Researcher: The starting design is a 64-residue minibinder for pyroglutamyl peptidase I, a C15 peptidase from Cyanophyceae.

The target, possibly a single domain, is: MTKKILFTSFETWLPHQSSNASDDLLVIWQKEKKIVTDRDITFLRQLPVDIVRASERAITAIKNLSPDLIICCGMAESRYQLTLESNATNSNSQLETLIDLPSLISQLSHTAISHNAGKFVCEGLYYQVLQHLKQNHLKTPCLFVHVPVINTTHSSQILSDFQLIVDKVPVQEWGAELVPH

The binder starts as: MKIDIEDYFDQPQRALEDYRRHLERNGPTPLRVELPDGTVVEYPNPAEAQRFLADLARRMRRPR

Co-folded model of the target and the binder:
């Protein structure tokens, strides 16, 4: 009955970084979220910027929690809006989210779809989580959200879209499909 | 010497090896690294540069 949602964010890894935008988003959103008591939210914040270590922690949390939705967040300093990653690659392999991103994005104002998760730790984590789900025959929706540096110019737009993403992620495949009107 | 992290995603250990070979051939040389977001970081000290590239290779290692 109660939907369990797992969120992840990354820590900083370079000396000049004071924070990571993915973690900043979760901190701000937690203060301003409108999710009521019918959602069970778990935050796995400040994952190490290290594919093996981040993946081990994320997968352990997934096994322990059995979430109904997984939202991994990472920083994209060069972008100016939220971007939703359609896939992750590892060498010659590609795994895609089960989420219908065009349908989701149609309900958002300032968010885009990305087809390149960046060929670094974010893409590595995304691939490892998607691979874990596939190998264990889990239909859990999983989304990677890249977060720009948050400033006063667009923070409310980013937070509004993030809330909608959390509210609108497609209904779980729990039998018959619902046909939209 | 300049490297782009994306070029080493599949073989991250190669970045350190390439830099060490460059140092052997050309002497002490600063390292410039382009990060995934396009940000460039500079390591003028070869010892720091090598530590960074070794750390980078570890971070980009994939599980078996």
């Amino acid at each position: 009955m109660t939907k369990k949602i797992l969120f992840t964010s990354f820590e900083t890894w370079l000396p000049h970084q004071s924070s990571n935008a993915s973690d900043d988003l979760l901190v701000i959103w937690q203060k301003e979220k409108k999710i009521v008591t019918d959602r069970d939210i778990t935050f796995l914040r400040q994952l190490p910027v290290d594919i093996v270590r981040a993946s081990e922690r994320a997968i352990t949390a997934i096994k322990n929690l059995s979430p109904d939705l997984i939202i991994c967040c990472g920083m994209a300093e060069s972008r100016y809006q939220l971007t939703l990653e359609s896939n992750a690659t590892n060498s010659n392999s590609q795994l895609e989210t089960l989420i219908d991103l065009p349908s989701l994005i149609s309900q958002l104002s300032h968010t885009a779809i990305s087809h390149n998760a960046g060929k670094f730790v974010c893409e590595g984590l995304y691939y490892q989580v998607l691979q874990h789900l596939k190998q264990n025959h889990l239909k859990t929706p999983c989304l990677f959200v890249h977060v720009p540096v948050i400033n006063t110019t667009h923070s409310s737009q980013i937070l509004s879209d993030f809330q909608l993403i959390v509210d609108k992620v497609p209904v779980q495949e729990w039998g018959a499909e619902l046909v939209p009107h | 010497m300049k490297i782009d992290i994306e070029d080493y995603f599949d073989q991250p250990q190669r970045a350190l090896e390439d830099y060490r070979r460059h140092l052997e051939r050309n002497g002490p040389t600063p390292l410039r690294v382009e990060l995934p977001d396009g940000t460039v970081v500079e390591y003028p000290n070869p010892a720091e540069a090598q530590r960074f590239l070794a750390d980078l290779a570890r971070r980009m290692r994939r599980p078996r």

How does it sit?

Modeller: Every structure and binding outcome here is a computed prediction, not a measurement. The binder's second helix lies across target loops, with F52 and L56 against the target's W13, L56 and M60 against its F120, and R59 beside its W13, V49 and D50. An early binder loop meets target K119, F120, E123 and S91. The binder's strands and their connecting loop reach W13, F120 and E77, while its tail meets I51, V52, N90 and Q128.

Researcher: Binder loop residue F9 touches target K119, F120 and E123. True or false: the F9A candidate binds less tightly than the starting design.

Modeller: False; predicted binding is roughly equal, so F9 stays. Alanine keeps only the K119 contact. Apparently the ring's other contacts can be spared in this design.

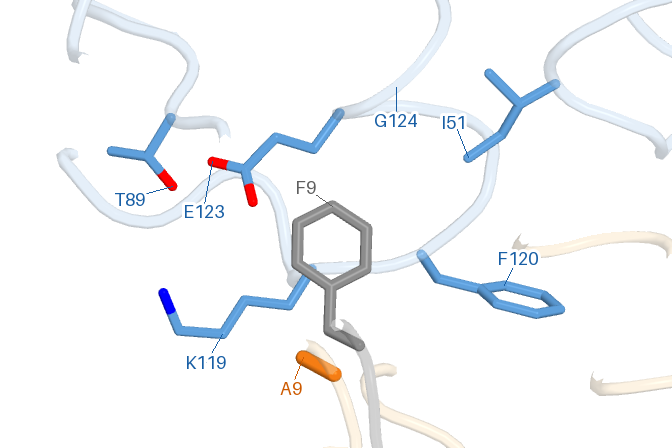
F9A near target K119, F120 and E123, with the old side chain gray, the new one orange and target residues blue. Each close-up shows one of several predicted models, with close polar atoms joined by dashes; some don't hold up in repeat predictions, and the text doesn't count them.

Researcher: F52, in the binder's second helix, rests against target W13. Claim: F52L makes a better binder. Agree or disagree?

Modeller: Disagree; it is predicted to bind far worse. Leucine only grazes target L14, the binder shifts, and its L35 loses W13 too. A flat aromatic ring probably suits the tryptophan better than a branched side chain.

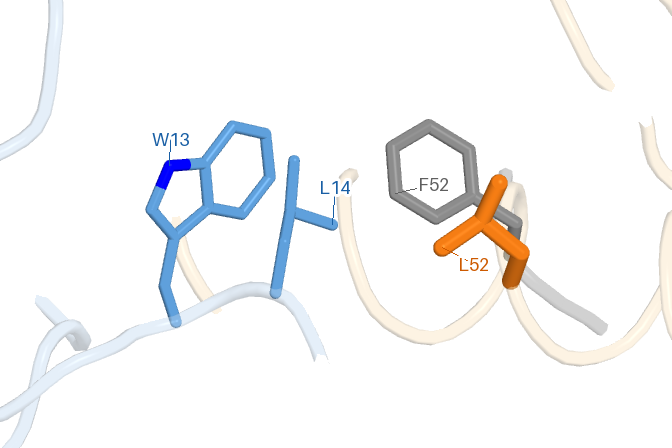
F52L beside target W13 and L14.

Researcher: Y43, on the binder's third strand, has no lasting contact with the target. Verdict on Y43I?

Modeller: Beneficial, by prediction, and this becomes the working design. Isoleucine makes no lasting contact either, but binder F52 now reaches target L14, while binder R62 leaves target I51. The effect looks indirect: isoleucine favors strands and may adjust the packing behind the binding face.

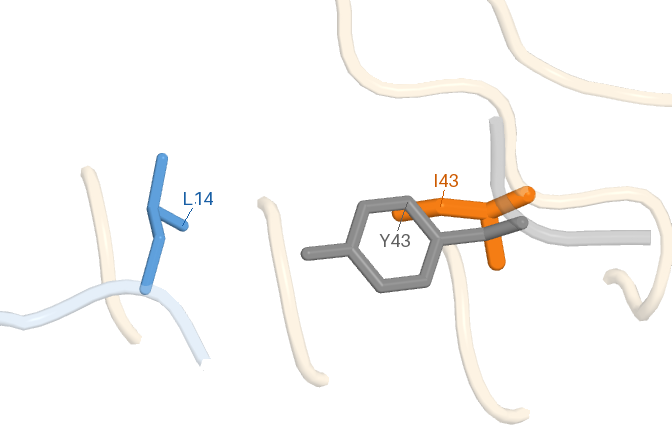
Y43I with target L14.

Researcher: R62, in the binder's tail, hydrogen-bonds to target N90. Does R62K make this a better binder?

Modeller: No, it is predicted to be about the same, so R62 stays. Lysine gives up that bond and lies against target I51, while binder D10 gains a hydrogen bond to target S91. The changes may offset each other.

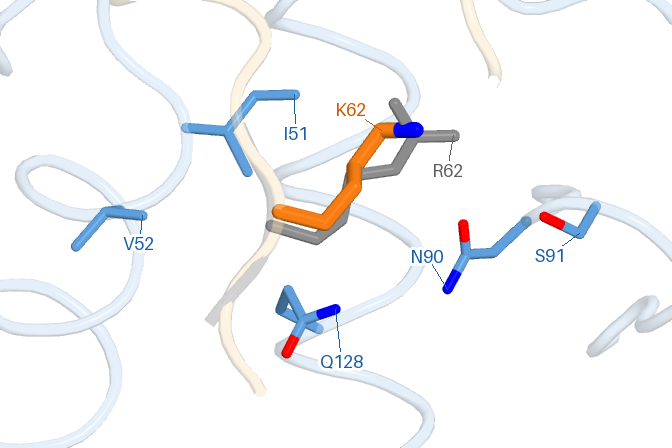
R62K near target I51, N90 and S91.

Researcher: Binder F52 now touches both W13 and L14 on the target. Explain what F52L does to binding with Y43I in place.

Modeller: It greatly impairs predicted binding. Leucine holds neither residue, and binder D10 loses target S91. New contacts from binder R62 to target T89, N90 and I51 don't compensate. The loss in both backgrounds suggests that the ring helps seat the helix.

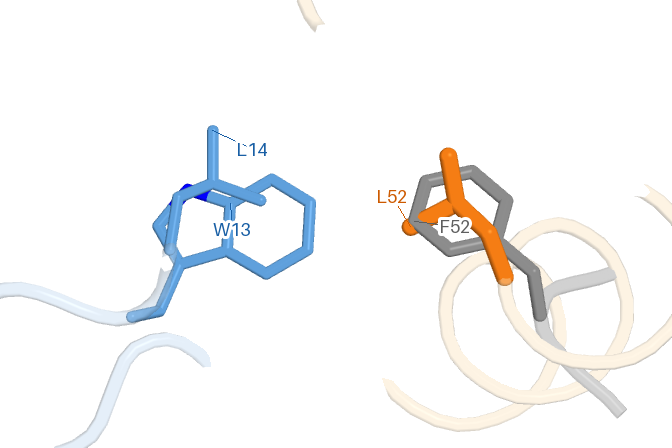
F52L in the Y43I background, beside target W13 and L14.

Researcher: R58, in the binder's second helix, only brushes target D50. How would you describe the impact of R58N?

Modeller: Negligible, most likely, in the prediction, so R58 stays. Asparagine brushes D50 too. Opposite charges might look useful, but this pair seems too loosely engaged to matter much.

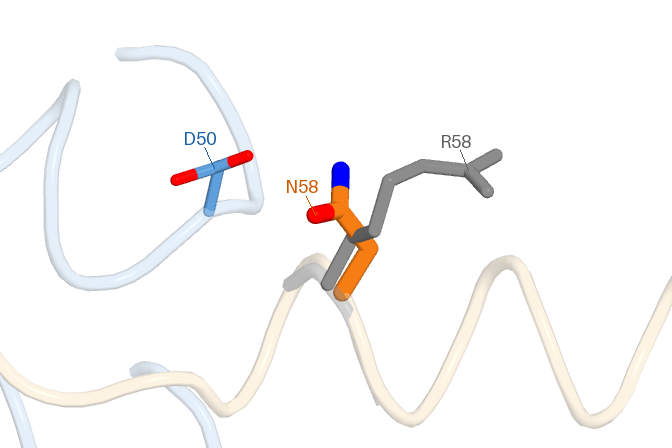
R58N near target D50.

Researcher: On the same helix, L56 touches target W13 and F120. True or false: the L56H candidate binds less tightly than the working design.

Modeller: True, it is predicted to bind less tightly. Histidine keeps F120 but loses W13, and binder V41 and F52 both lose target L14. A greasy leucine probably bridges the two aromatic rings better than a polar histidine.

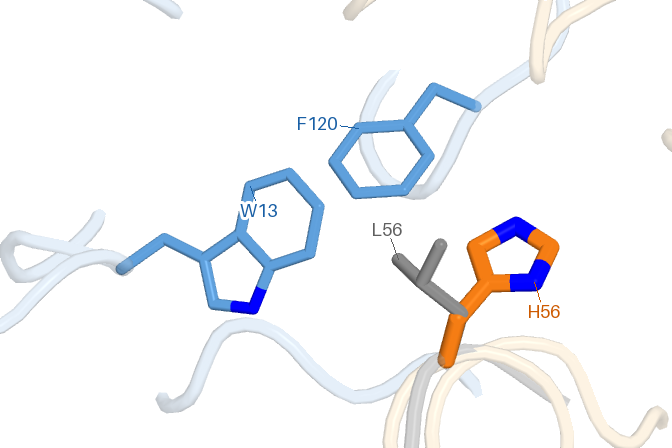
L56H with target W13 and F120.

Researcher: Binder R59, also on that helix, lies against target W13, V49 and D50. It hydrogen-bonds to the V49 backbone, and its own backbone bonds to that of target I51. Claim: R59L improves the binder. Agree or disagree?

Modeller: Disagree; predicted binding is far worse, and the candidate has no reliable placement on the target. Leucine lacks arginine's reach, positive charge and side-chain hydrogen-bond donors, any of which may matter here.

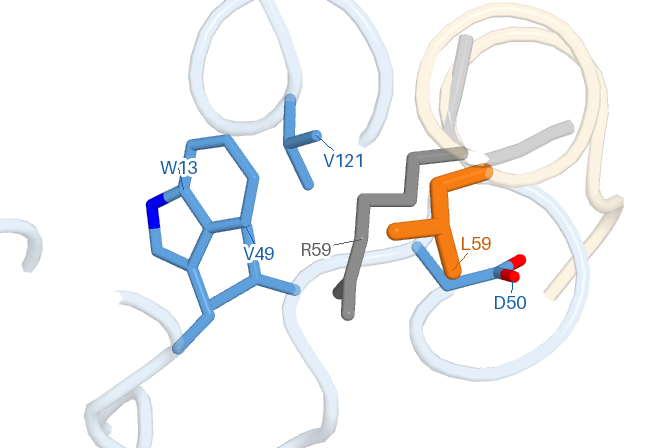
R59L laid onto the working design's pose, with target W13, V49, D50 and V121.

Researcher: V41, on the binder's third strand, touches target L14. Verdict on V41R?

Modeller: Neutral, as modelled, so V41 stays. Arginine just skims target L14 and P15, and binder D37 loses its backbone hydrogen bonds to target S78. The position is probably peripheral enough to accommodate a long, charged side chain.

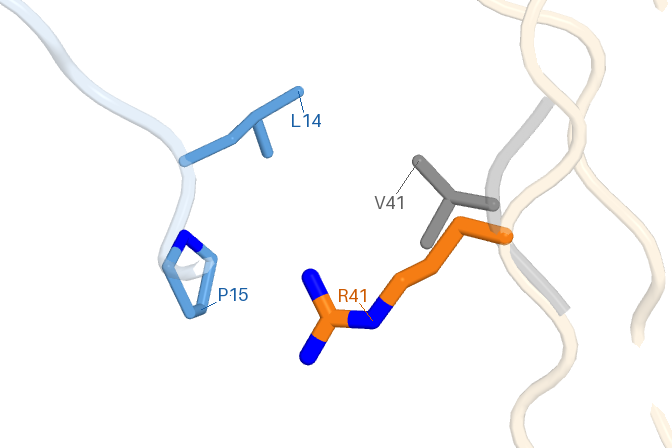
V41R near target L14 and P15.

Researcher: In the working design, binder F9 still touches target K119, F120 and E123. Does F9S make it a better binder?

Modeller: No, a worse one, by prediction. Serine keeps only K119, and neighboring binder D10 loses its hold on target S91. Alanine also lost F120 and E123 without a clear penalty, so serine's polarity or the changed background may contribute.

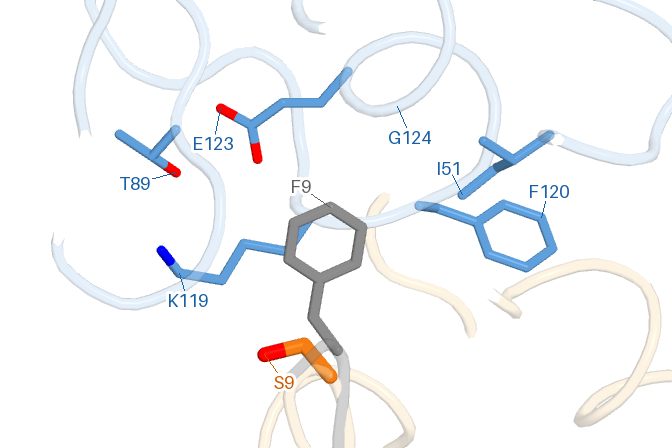
F9S near target K119, F120 and E123.

Researcher: Explain what F9L, which stays hydrophobic at that spot, does to binding.

Modeller: It sharply impairs predicted binding. Leucine also reaches only K119, while binder E6 loses that lysine and binder D10 loses target S91. Hydrophobicity alone seems insufficient, though the contacts don't fully explain why leucine fares worse than serine.

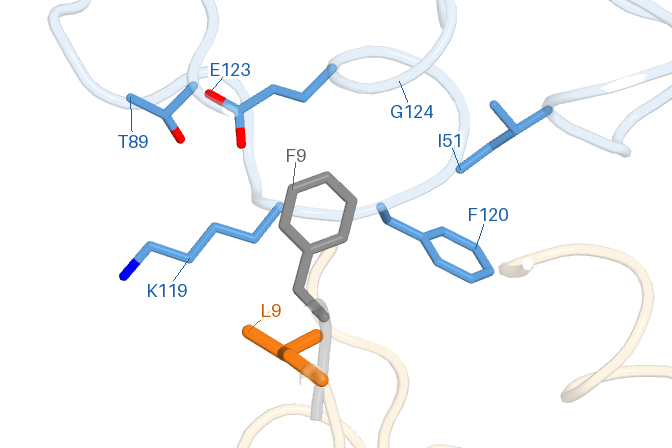
F9L near target K119, F120 and E123.

Researcher: How would you describe the impact of F9I, which replaces the same ring with a side chain branched near the backbone?

Modeller: Negative, most likely, in the prediction. Isoleucine touches only K119, and binder D10 again loses target S91. Binder E6 gains a salt bridge to K119, but that isn't enough. Branched side chains may fit poorly where the flat ring lies.

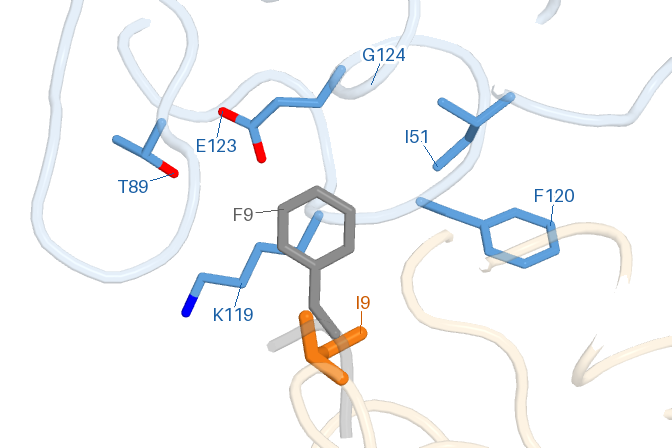
F9I near target K119, F120 and E123.

Researcher: F9G removes that side chain altogether. True or false: this candidate binds less tightly than the working design.

Modeller: True, predicted binding is weaker. Glycine makes no lasting target contact, and binder E6 loses target K119. The loop may also become more flexible. Phenylalanine, alone among the residues tried here in reaching F120 and E123, stays.

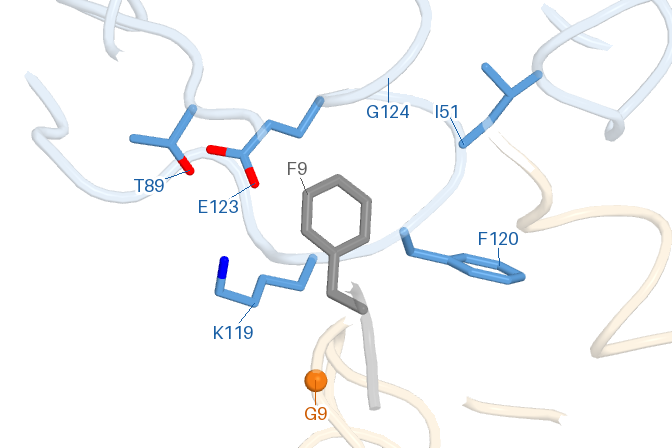
F9G near target K119, F120 and E123.

Researcher: M60, in the binder's second helix, rests on target F120. Claim: M60F gives a better binder. Agree or disagree?

Modeller: Disagree; it is expected to bind far worse. The new ring still touches F120, but binder F9 loses target E123, and binder D37 loses a backbone bond to target S78. Flexible methionine may fit a space that a rigid ring crowds.

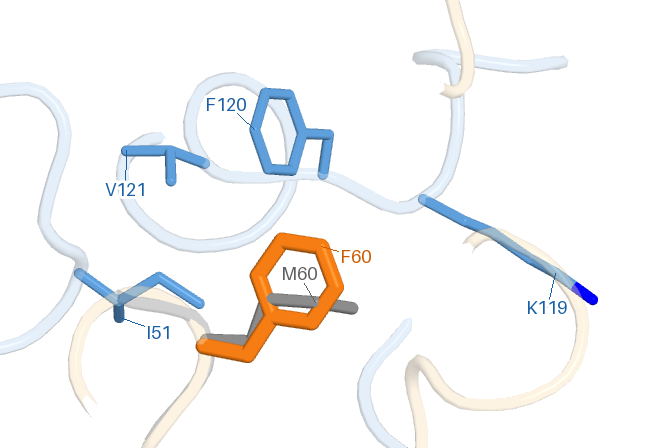
M60F near target I51, K119, F120 and V121.

Researcher: E6, in the binder's early loop, hydrogen-bonds to target N116 and lies against K119. Verdict on E6L?

Modeller: Detrimental, by prediction. Leucine keeps K119 but cannot make the N116 bond. Binder P36 also loses target G118, and binder D37 loses its backbone bonds to target S78. A purely hydrophobic side chain may be ill suited to these polar surroundings.

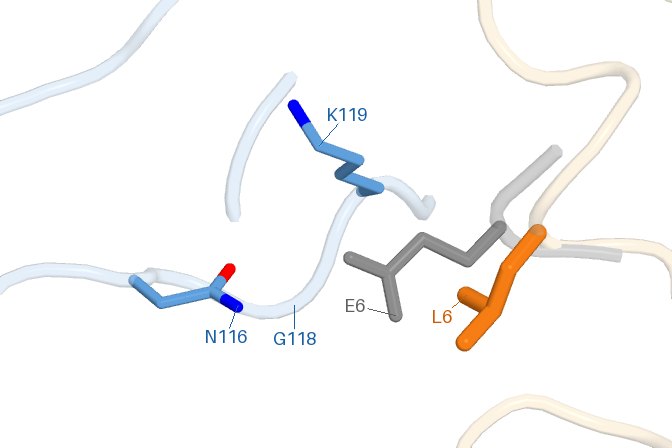
E6L beside target N116, G118 and K119.

Researcher: F52Y adds a hydroxyl to the binder ring that meets target W13 and L14. Does it make a better binder?

Modeller: No, predicted binding is worse, though the drop is smaller than with leucine. Tyrosine only grazes W13 and loses L14. Keeping a ring may help, but the hydroxyl probably sits awkwardly in this nonpolar patch.

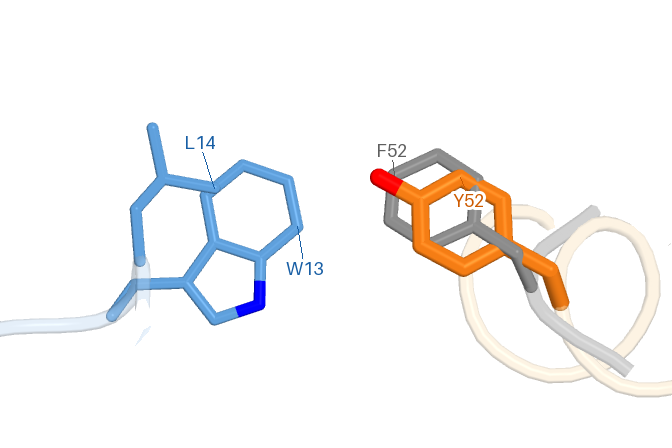
F52Y beside target W13 and L14.

Researcher: Binder E6 still bonds to target N116 and touches K119. Explain what the charge reversal E6R does to binding.

Modeller: It enhances predicted binding, and joins Y43I in the working design. Like leucine, arginine keeps K119 and loses N116, so that bond appears dispensable. Binder D37 trades its backbone bonds to target S78 for other hydrogen bonds, to S78 and the E77 backbone, and nestles against S78. That rearrangement may explain the gain; charge pairing with K119 cannot, since both are positive.

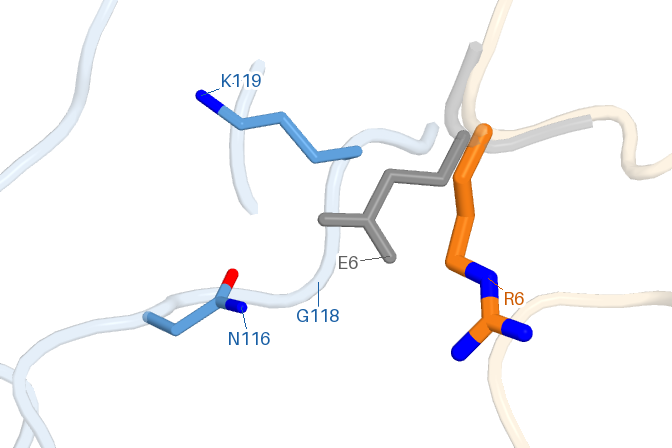
E6R beside target N116, G118 and K119.

Researcher: Binder R59 retains its contacts with target W13, V49, D50 and I51. How would you describe the impact of R59E?

Modeller: Strongly negative, most likely: the prediction finds no dependable binding position. Glutamate would bring a negative charge near D50 and cannot donate a hydrogen bond to the V49 backbone. Since uncharged leucine also fares very badly, losing arginine probably matters more than repulsion alone.

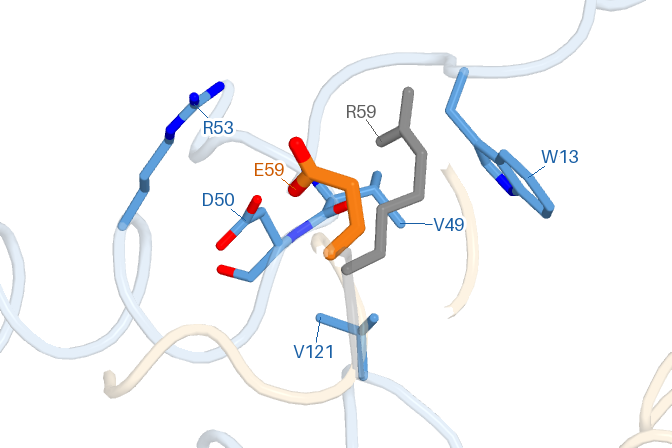
R59E laid onto the working design's pose, with target W13, V49, D50 and R53.

Researcher: Which design comes out best overall?

Modeller: E6R+Y43I, which is predicted to bind better than the start and has a confidently modelled interface.

Its sequence is: MKIDIRDYFDQPQRALEDYRRHLERNGPTPLRVELPDGTVVEIPNPAEAQRFLADLARRMRRPR

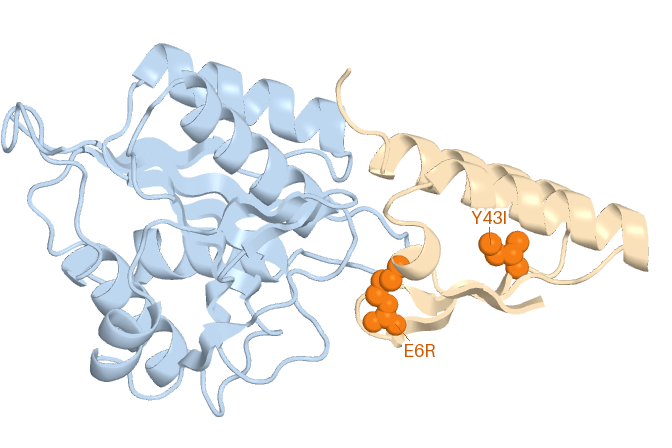
The final complex, with the target pale blue, the binder pale orange and the side chains that differ from the start as orange spheres.

Researcher: What does this target want from a binder?

Modeller: The predictions favor nonpolar packing around the target's W13 and F120, with an arginine reaching its V49 and D50. On the binder, that means R59, leucine bridging the rings at 56, and flexible methionine at 60. They also favor phenylalanine at 52, although it isn't among the final design's steady contacts, and at 9, where only alanine, tried in the starting design, comes out about even.

Around that center, they favor arginine at binder position 6 and isoleucine at 43, both probably acting indirectly. Binder D10 and D37 supply hydrogen bonds to target S91 and S78, though neither is substituted here. Positions 41, 58 and 62 each tolerate the one substitution tried.

The predictions argue against leucine or glutamate at 59, histidine at 56, phenylalanine at 60, leucine or tyrosine at 52, leucine at 6, and serine, glycine, leucine or isoleucine at 9. Even swapping one hydrophobic residue for another can be costly, which suggests that this surface asks for the right shape as well as the right chemistry.